The binder covers a largely helical face of the target, where lysines and arginines lie beside hydrophobic side chains and neighbouring loops. The target is a group II intron maturase-specific domain-containing protein from Actinomycetes, possibly a single domain of it, and the binder is an antibody Fv. None of these binders has been made or assayed, so all structures and outcomes are computed predictions.

Target sequence: MHIGYTLGEFARWLNPIIRGWMQYYGAFYRTELYPLLKRINYYLMRWVRKKYRRLKTFKDFHRRWKQVTTAYPLFFAHWKWVQSIW

Starting design: VH: QVQLVQSGGEVKKPGASVKVSCKASGYIIIEYPISWVRQAPGQGLEWMGWIFELFGKQKYAQKVQGRVSMTIDTHTSTANMELRSLRSDDTAVYYCAKLDDFDDDSSSEEDRVVWGQGTTVTVSS VL: DVVMTQSPLSLPVTLGQPASISCRSSQSLLDDDGNTYLSWFQQRPGQSPRRLIYKVSNRDSGVPDRFSGSGSGTDFTLKISRVEAEDVGVYYCMQDVDDIITFGGGTKVEIK

In silico complex, binder last:
Amino acid sequence: MHIGYTLGEFARWLNPIIRGWMQYYGAFYRTELYPLLKRINYYLMRWVRKKYRRLKTFKDFHRRWKQVTTAYPLFFAHWKWVQSIW
Amino acid sequence: QVQLVQSGGEVKKPGASVKVSCKASGYIIIEYPISWVRQAPGQGLEWMGWIFELFGKQKYAQKVQGRVSMTIDTHTSTANMELRSLRSDDTAVYYCAKLDDFDDDSSSEEDRVVWGQGTTVTVSS
Amino acid sequence: DVVMTQSPLSLPVTLGQPASISCRSSQSLLDDDGNTYLSWFQQRPGQSPRRLIYKVSNRDSGVPDRFSGSGSGTDFTLKISRVEAEDVGVYYCMQDVDDIITFGGGTKVEIK
Repeated sequence: MHIGYTLGEFARWLNPIIRGWMQYYGAFYRTELYPLLKRINYYLMRWVRKKYRRLKTFKDFHRRWKQVTTAYPLFFAHWKWVQSIW
Repeated sequence: QVQLVQSGGEVKKPGASVKVSCKASGYIIIEYPISWVRQAPGQGLEWMGWIFELFGKQKYAQKVQGRVSMTIDTHTSTANMELRSLRSDDTAVYYCAKLDDFDDDSSSEEDRVVWGQGTTVTVSS
Repeated sequence: DVVMTQSPLSLPVTLGQPASISCRSSQSLLDDDGNTYLSWFQQRPGQSPRRLIYKVSNRDSGVPDRFSGSGSGTDFTLKISRVEAEDVGVYYCMQDVDDIITFGGGTKVEIK
């Protein structure tokens, strides 16, 4: 992932793609989509921690991640379905 | 066009509180840490703290720890710094700033360092 | 907290001549990621500060190439190769290694 993007630019780029997957697979294959959506969260975590120095030593980041995805559940389209990194 | 526009100057008595506001435009305020920096008359810059709202993380300078609160109002895109129990040596110009160093190869205006215009707070009897 | 010490406190210079400002930190500014987080700011009279240099030697966007930064570890220098009238102001170094930001005391550049 390129760290020259803003977080908002990254969301705007990814969300149409993620929404397309959710619409295409969501009716019959939702649980099979979850591993992909979790992988996206893993990359987002890595990207966020590389982009933002305030977060790379944040030892309780996993707990903070759940709080963020709950507080801003529409920032990335898939967060309403899958909030976990694991 | 990233901008930080601050509230107007204030005159306060010792023991009172002050709240300085900083309205962000041109980016989504929760995505970036915002620092508060003050400058007493004729003195240097003194960092007070930062807040990174998206991830609920904040840090305050030891000198003001316990007297300062930093918050973000996401609805109005406004950062607020409240300093309580004011003393005469809190007289200063207070700045909000996007100070974080994001990279050599950033292509986005939103990653740049930006300062507000400053807010003068005078604490006098 | 990391203490940042600048010298000189006041720097009278002749137009067109070089100027050099020193900044020393009480501990290394090298982070675990291999970067050294030392920045230089300029504050012109009556204005907000402006970043000139980040990560020791990188000029910020729109900063003239007469400004250069150097140094490593705990010792850093800002140089102005040919001082212009618009360079009058106070210059600050800043460190940002451990989530605690500290500034140097400032160096006032004046035309003599």

Heavy and light chain residues carry the prefixes H: and L:, and are numbered sequentially along each chain. Target residues have no prefix. Each mutant is built on, and compared with, the best design so far.

## Mutant 1: H:S108D and L:D99E

With H:S108D and L:D99E, the predicted association seems to deteriorate sharply. Beforehand, H:S108 in CDR-H3 grazes G4, T6 and E9, while L:D99 in CDR-L3 forms a salt bridge with R54. The mutant cannot be placed reliably on the target. Repulsion between the new aspartate and E9 is one possible cause.

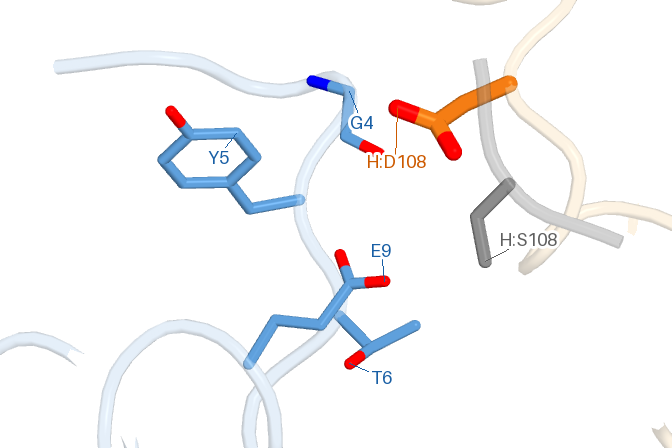
H:S108D beside G4, Y5, T6 and E9, with the old side chain gray, the new one orange and target residues blue. Only one of the repeated predictions is pictured each time, with dashes for its possible hydrogen bonds; the discussion ignores those that don't recur across predictions.

## Mutant 2: H:F55S and L:D99N

Once H:F55S and L:D99N are made, the binder is expected to grip more tightly. In CDR-H2, the phenylalanine lies against V48, L55, F61, R64 and V68, whereas the serine rests on F58. L:N99 keeps a hydrogen bond to R54 in place of the salt bridge. Elsewhere, H:I28 reaches F75, and new hydrogen bonds join H:E31 to the L7 backbone and the H:E53 backbone to R64. The smaller residue may let the loops settle differently, though neither change is isolated. Both are carried forward.

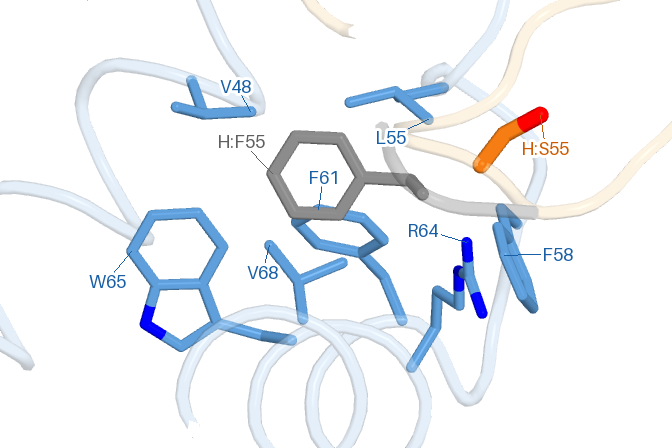
H:F55S among V48, L55, F58, F61, R64 and V68.

## Mutant 3: H:I28M and H:G56W

The predicted outcome for H:I28M and H:G56W is a large loss. The methionine in CDR-H1 adds Y72 to the existing F75 contact, and the tryptophan lies against R64 and Q67, where glycine only brushed R64. However, hydrogen bonds from H:E31 to L7 and from H:E53 to Y72 disappear, suggesting that added bulk disturbs its neighbours.

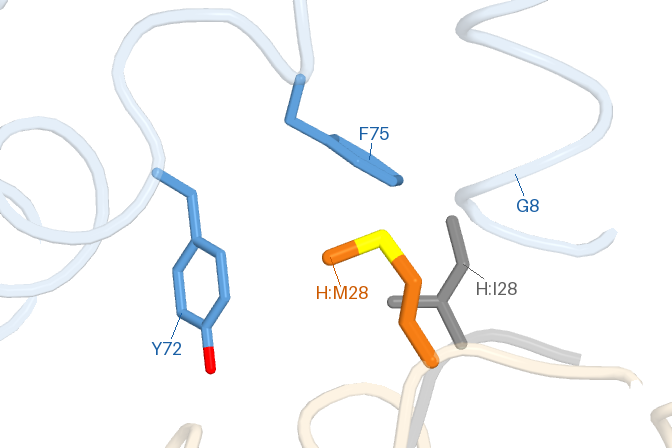
H:I28M near G8, Y72 and F75.

## Mutant 4: H:F52L and H:L54F

Modelling suggests that, upon H:F52L and H:L54F, the binder loses much of its affinity. H:F52 normally meets Y52, R54 and L55, and H:L54 nestles among V48, Y52, W65 and V68. No dependable complex emerges. Both residues remain hydrophobic, so shape probably matters here as well.

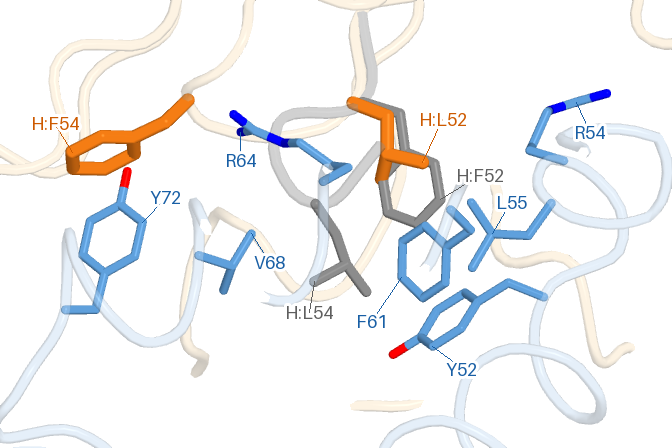
H:L54F and H:F52L laid onto the earlier design's pose, near Y52, R54, L55, F61 and V68.

## Mutant 5: H:S108Y and L:D96S

Carrying H:S108Y and L:D96S, the design is probably a far weaker binder, with no well-defined modelled position. In the best design so far, H:S108 hydrogen-bonds to E9 and L:D96 forms salt bridges with R53 and R54. Serine cannot balance those arginines, and tyrosine may be too large beside E9.

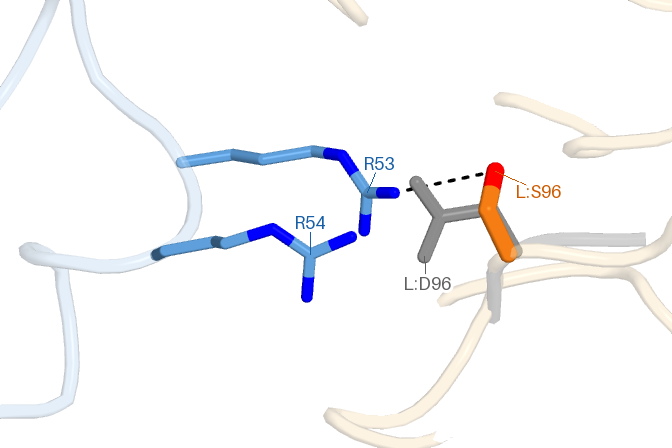
L:D96S beside R53 and R54.

## Mutant 6: H:S55F and L:D31E

With H:S55F and L:D31E, the computed association seems to deteriorate. The restored phenylalanine leaves F58 for V48, L55 and V68, but H:E53 loses its salt bridge and backbone hydrogen bond to R64, and H:E31 its bond to L7. L:E31 retains the aspartate's salt bridges to R53 and K56, so suspicion falls mainly on the phenylalanine.

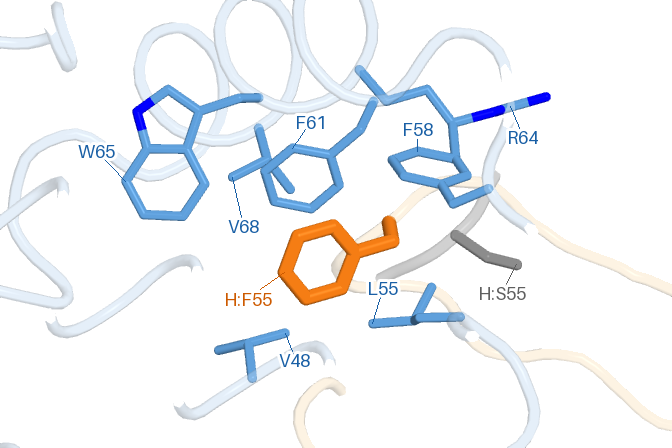
H:S55F among V48, L55, F58, R64 and V68.

## Mutant 7: H:P33G and H:D111E

Once H:P33G and H:D111E are made, the predicted grip loosens. The proline's contact with R54 and the aspartate's salt bridge to K51 both vanish, as do hydrogen bonds to T6, L7 and E9 elsewhere. Glycine may leave CDR-H1 too flexible, and the longer acid may suit the K51 geometry poorly.

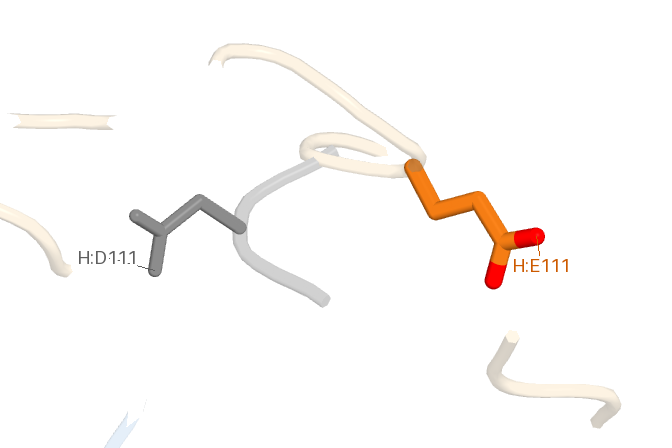
H:D111E with the old binder laid onto the new pose, and no target residue close enough to draw.

## Mutant 8: H:Y32H and H:D103F

The predicted outcome for H:Y32H and H:D103F is a gain. H:Y32 only skims T6, whereas histidine lies against Y52. H:D103 has no lasting partner, but phenylalanine meets K50, K51, Y52, R53 and K56 and makes a backbone-to-backbone hydrogen bond with K51. H:D101 gains a similar bond with R53, although H:D100 loses its salt bridge to R54. Lysine and arginine have long hydrocarbon stems, which plausibly welcome an aromatic ring. The changes share the credit, and both are kept.

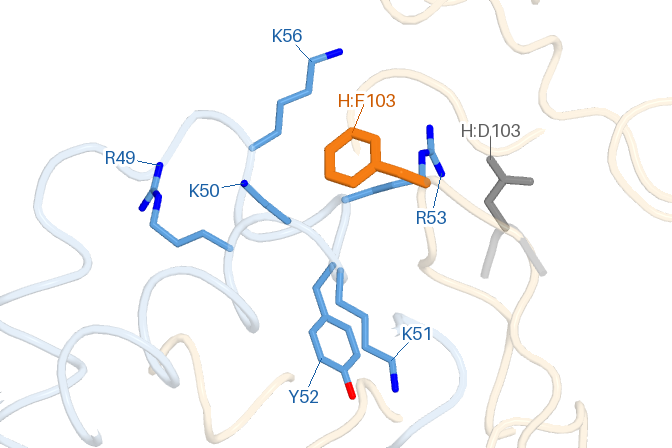
H:D103F near K50, K51, Y52, R53 and K56, with the old binder laid onto the new pose.

## Mutant 9: H:K57E and L:D96I

Modelling suggests that, upon H:K57E and L:D96I, affinity falls steeply. H:E57 touches T57 instead of F58, and L:I96 gives up the aspartate's bonds to R53 and R54. The binder shifts, separating H:H32 and H:P33 from Y52, and H:W50 from R54. As in mutant 5, removing this acid may release an anchor.

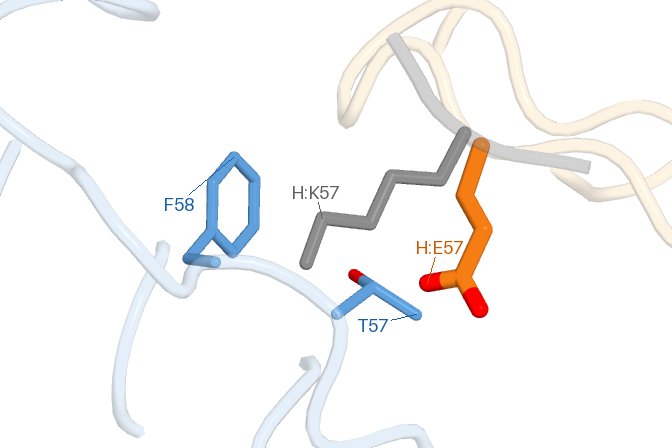
H:K57E beside T57 and F58.

## Mutant 10: H:S106G and H:S108R

Carrying H:S106G and H:S108R, the design is predicted to be a much weaker binder. H:106 stays at the margin, near G4. The arginine replaces serine's hydrogen bond to E9 with a salt bridge and touches Y5, but H:E110 loses its contacts with T6 and E9. The new charge pair may come at the expense of the loop's overall fit.

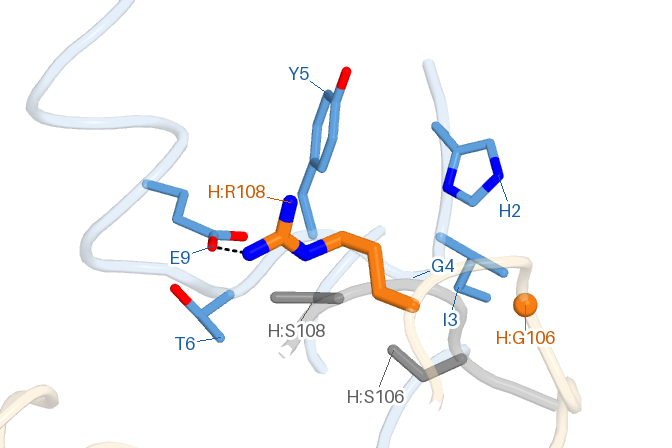
H:S108R and H:S106G near H2, I3, G4, Y5, T6 and E9.

## Mutant 11: H:I28S and L:D32Y

With H:I28S and L:D32Y, the modelled association seems to deteriorate badly, leaving the binder's position uncertain. Serine offers F75 less hydrophobic surface than isoleucine does, and tyrosine cannot reproduce the salt bridge from L:D32 in CDR-L1 to K56. Either could be responsible.

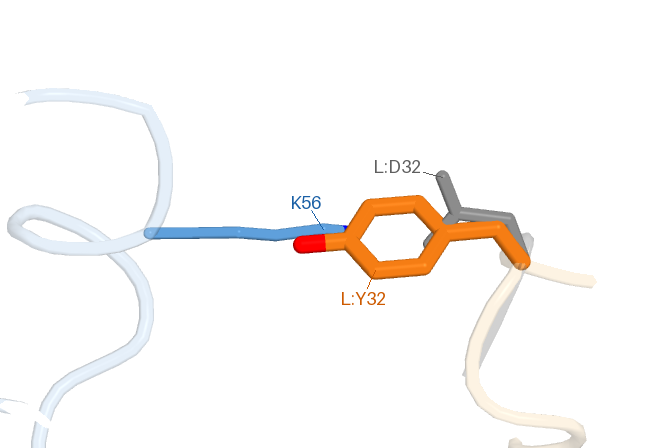
L:D32Y laid onto the earlier design's pose, beside K56.

## Mutant 12: H:I28M and H:W50K

Once H:I28M and H:W50K are made, the binder is expected to grip far more loosely, and no reliable complex is found. H:I28 originally contacts F75, and H:W50 lies against R54. Lysine there would bring like charges together, but H:I28M also features in mutant 3's loss and may contribute.

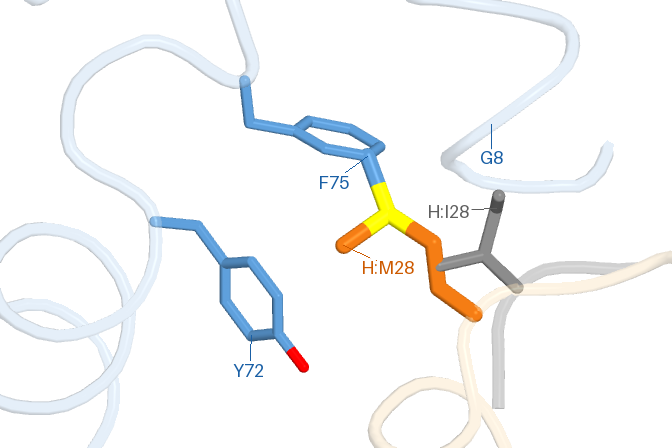
H:I28M near G8, Y72 and F75.

## Mutant 13: H:L54I and H:E110Y

The predicted outcome for H:L54I and H:E110Y is a loss. Isoleucine keeps F61 and the backbone bond to R64, but misses V48, W65 and V68, again suggesting that leucine's shape suits this pocket. Tyrosine removes a like-charge approach to E9, yet forfeits glutamate's hydrogen bond to T6 and salt bridge to R12.

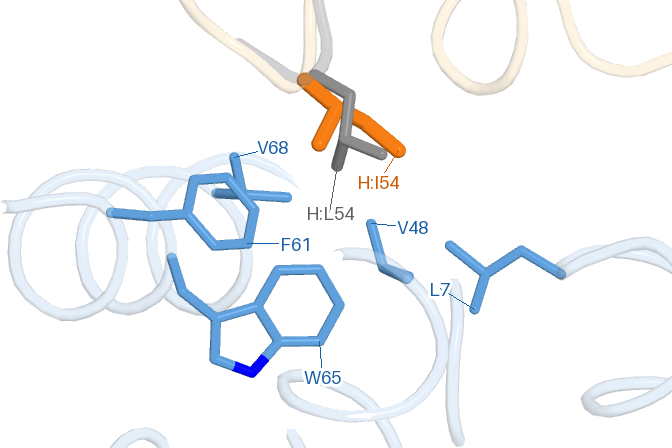
H:L54I among L7, V48, F61, W65 and V68.

## Mutant 14: H:F52Y and H:S108L

Modelling suggests that, upon H:F52Y and H:S108L, the binder loses much affinity and has no settled placement. Tyrosine adds a hydroxyl that may fit poorly among Y52, R54 and L55, while leucine lacks the hydroxyl with which serine bonds to E9.

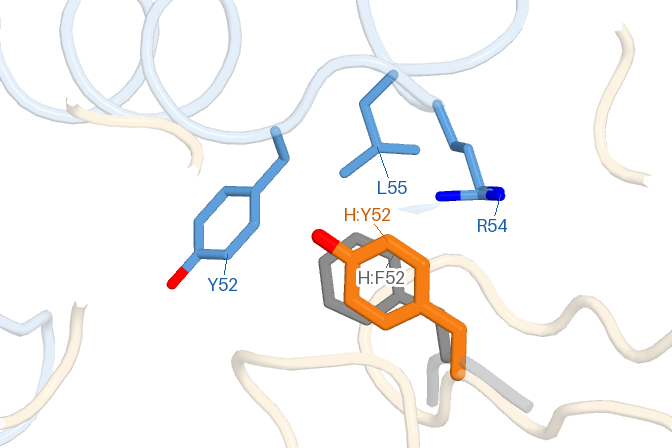
H:F52Y beside Y52, R54 and L55.

## Mutant 15: H:E53V and L:Y37S

Carrying H:E53V and L:Y37S, the design is probably far weaker, and the modelled complex is unreliable. Valine cannot supply glutamate's salt bridge to R64 or its hydrogen bond to Y72, and serine is presumably too short to cover R53 as tyrosine does.

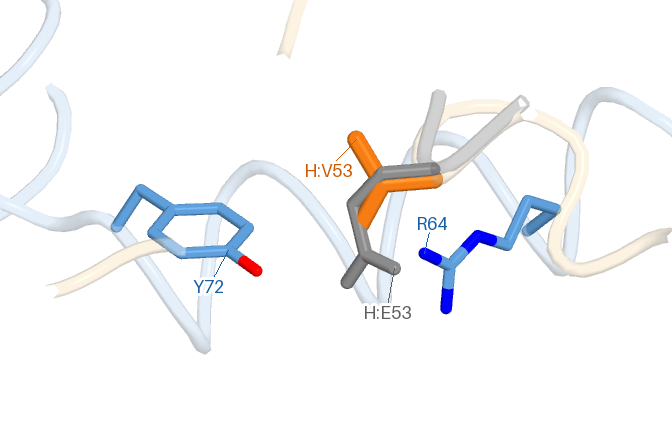
H:E53V laid onto the earlier design's pose, near R64 and Y72.

## What the target favors

The best design overall is mutant 8, which combines H:F55S, L:D99N, H:Y32H and H:D103F. It is predicted to bind far better than the starting design, with a confidently modelled interface.

Final design: VH: QVQLVQSGGEVKKPGASVKVSCKASGYIIIEHPISWVRQAPGQGLEWMGWIFELSGKQKYAQKVQGRVSMTIDTHTSTANMELRSLRSDDTAVYYCAKLDDFFDDSSSEEDRVVWGQGTTVTVSS VL: DVVMTQSPLSLPVTLGQPASISCRSSQSLLDDDGNTYLSWFQQRPGQSPRRLIYKVSNRDSGVPDRFSGSGSGTDFTLKISRVEAEDVGVYYCMQDVDNIITFGGGTKVEIK

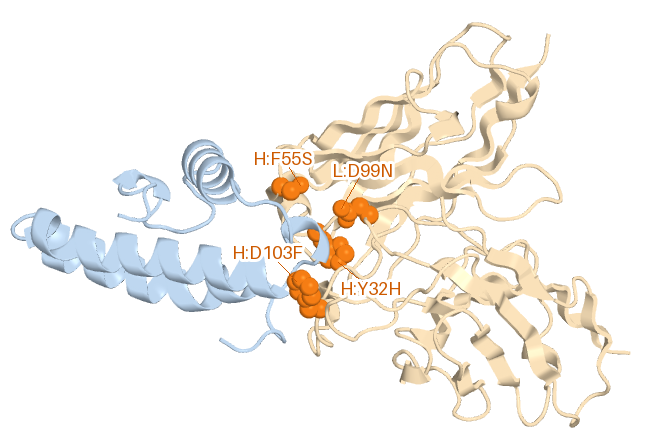
The final complex, with the target pale blue, the binder pale orange and side chains that differ from the start as orange spheres.

Because changes always come in pairs, preferences at single positions are inferences. The predictions favor meeting the basic stretch from K50 to K56 with both rings and acids. H:H32, H:W50, H:F52, H:F102, H:F103 and L:Y37 provide the rings, supported by proline at H:33. Aspartates at L:96, H:101, H:111, L:31 and L:32 pair with the charges.

Around the hydrophobic pocket of V48, F61, W65 and V68, the models prefer leucine at H:54, a small serine at H:55 and glutamate at H:53 to hold R64 and Y72. At the edges, they favor isoleucine at H:28 against F75, serine at H:108 beside E9, and glutamate at H:110 for T6 and R12.

The predictions argue against removing or lengthening the aspartates tested at these charge pairs, placing a positive charge against R54, reshaping H:52 or H:54, and enlarging H:55, H:56 or H:108. A bigger side chain can add local contacts while the binder as a whole is predicted to hold less well.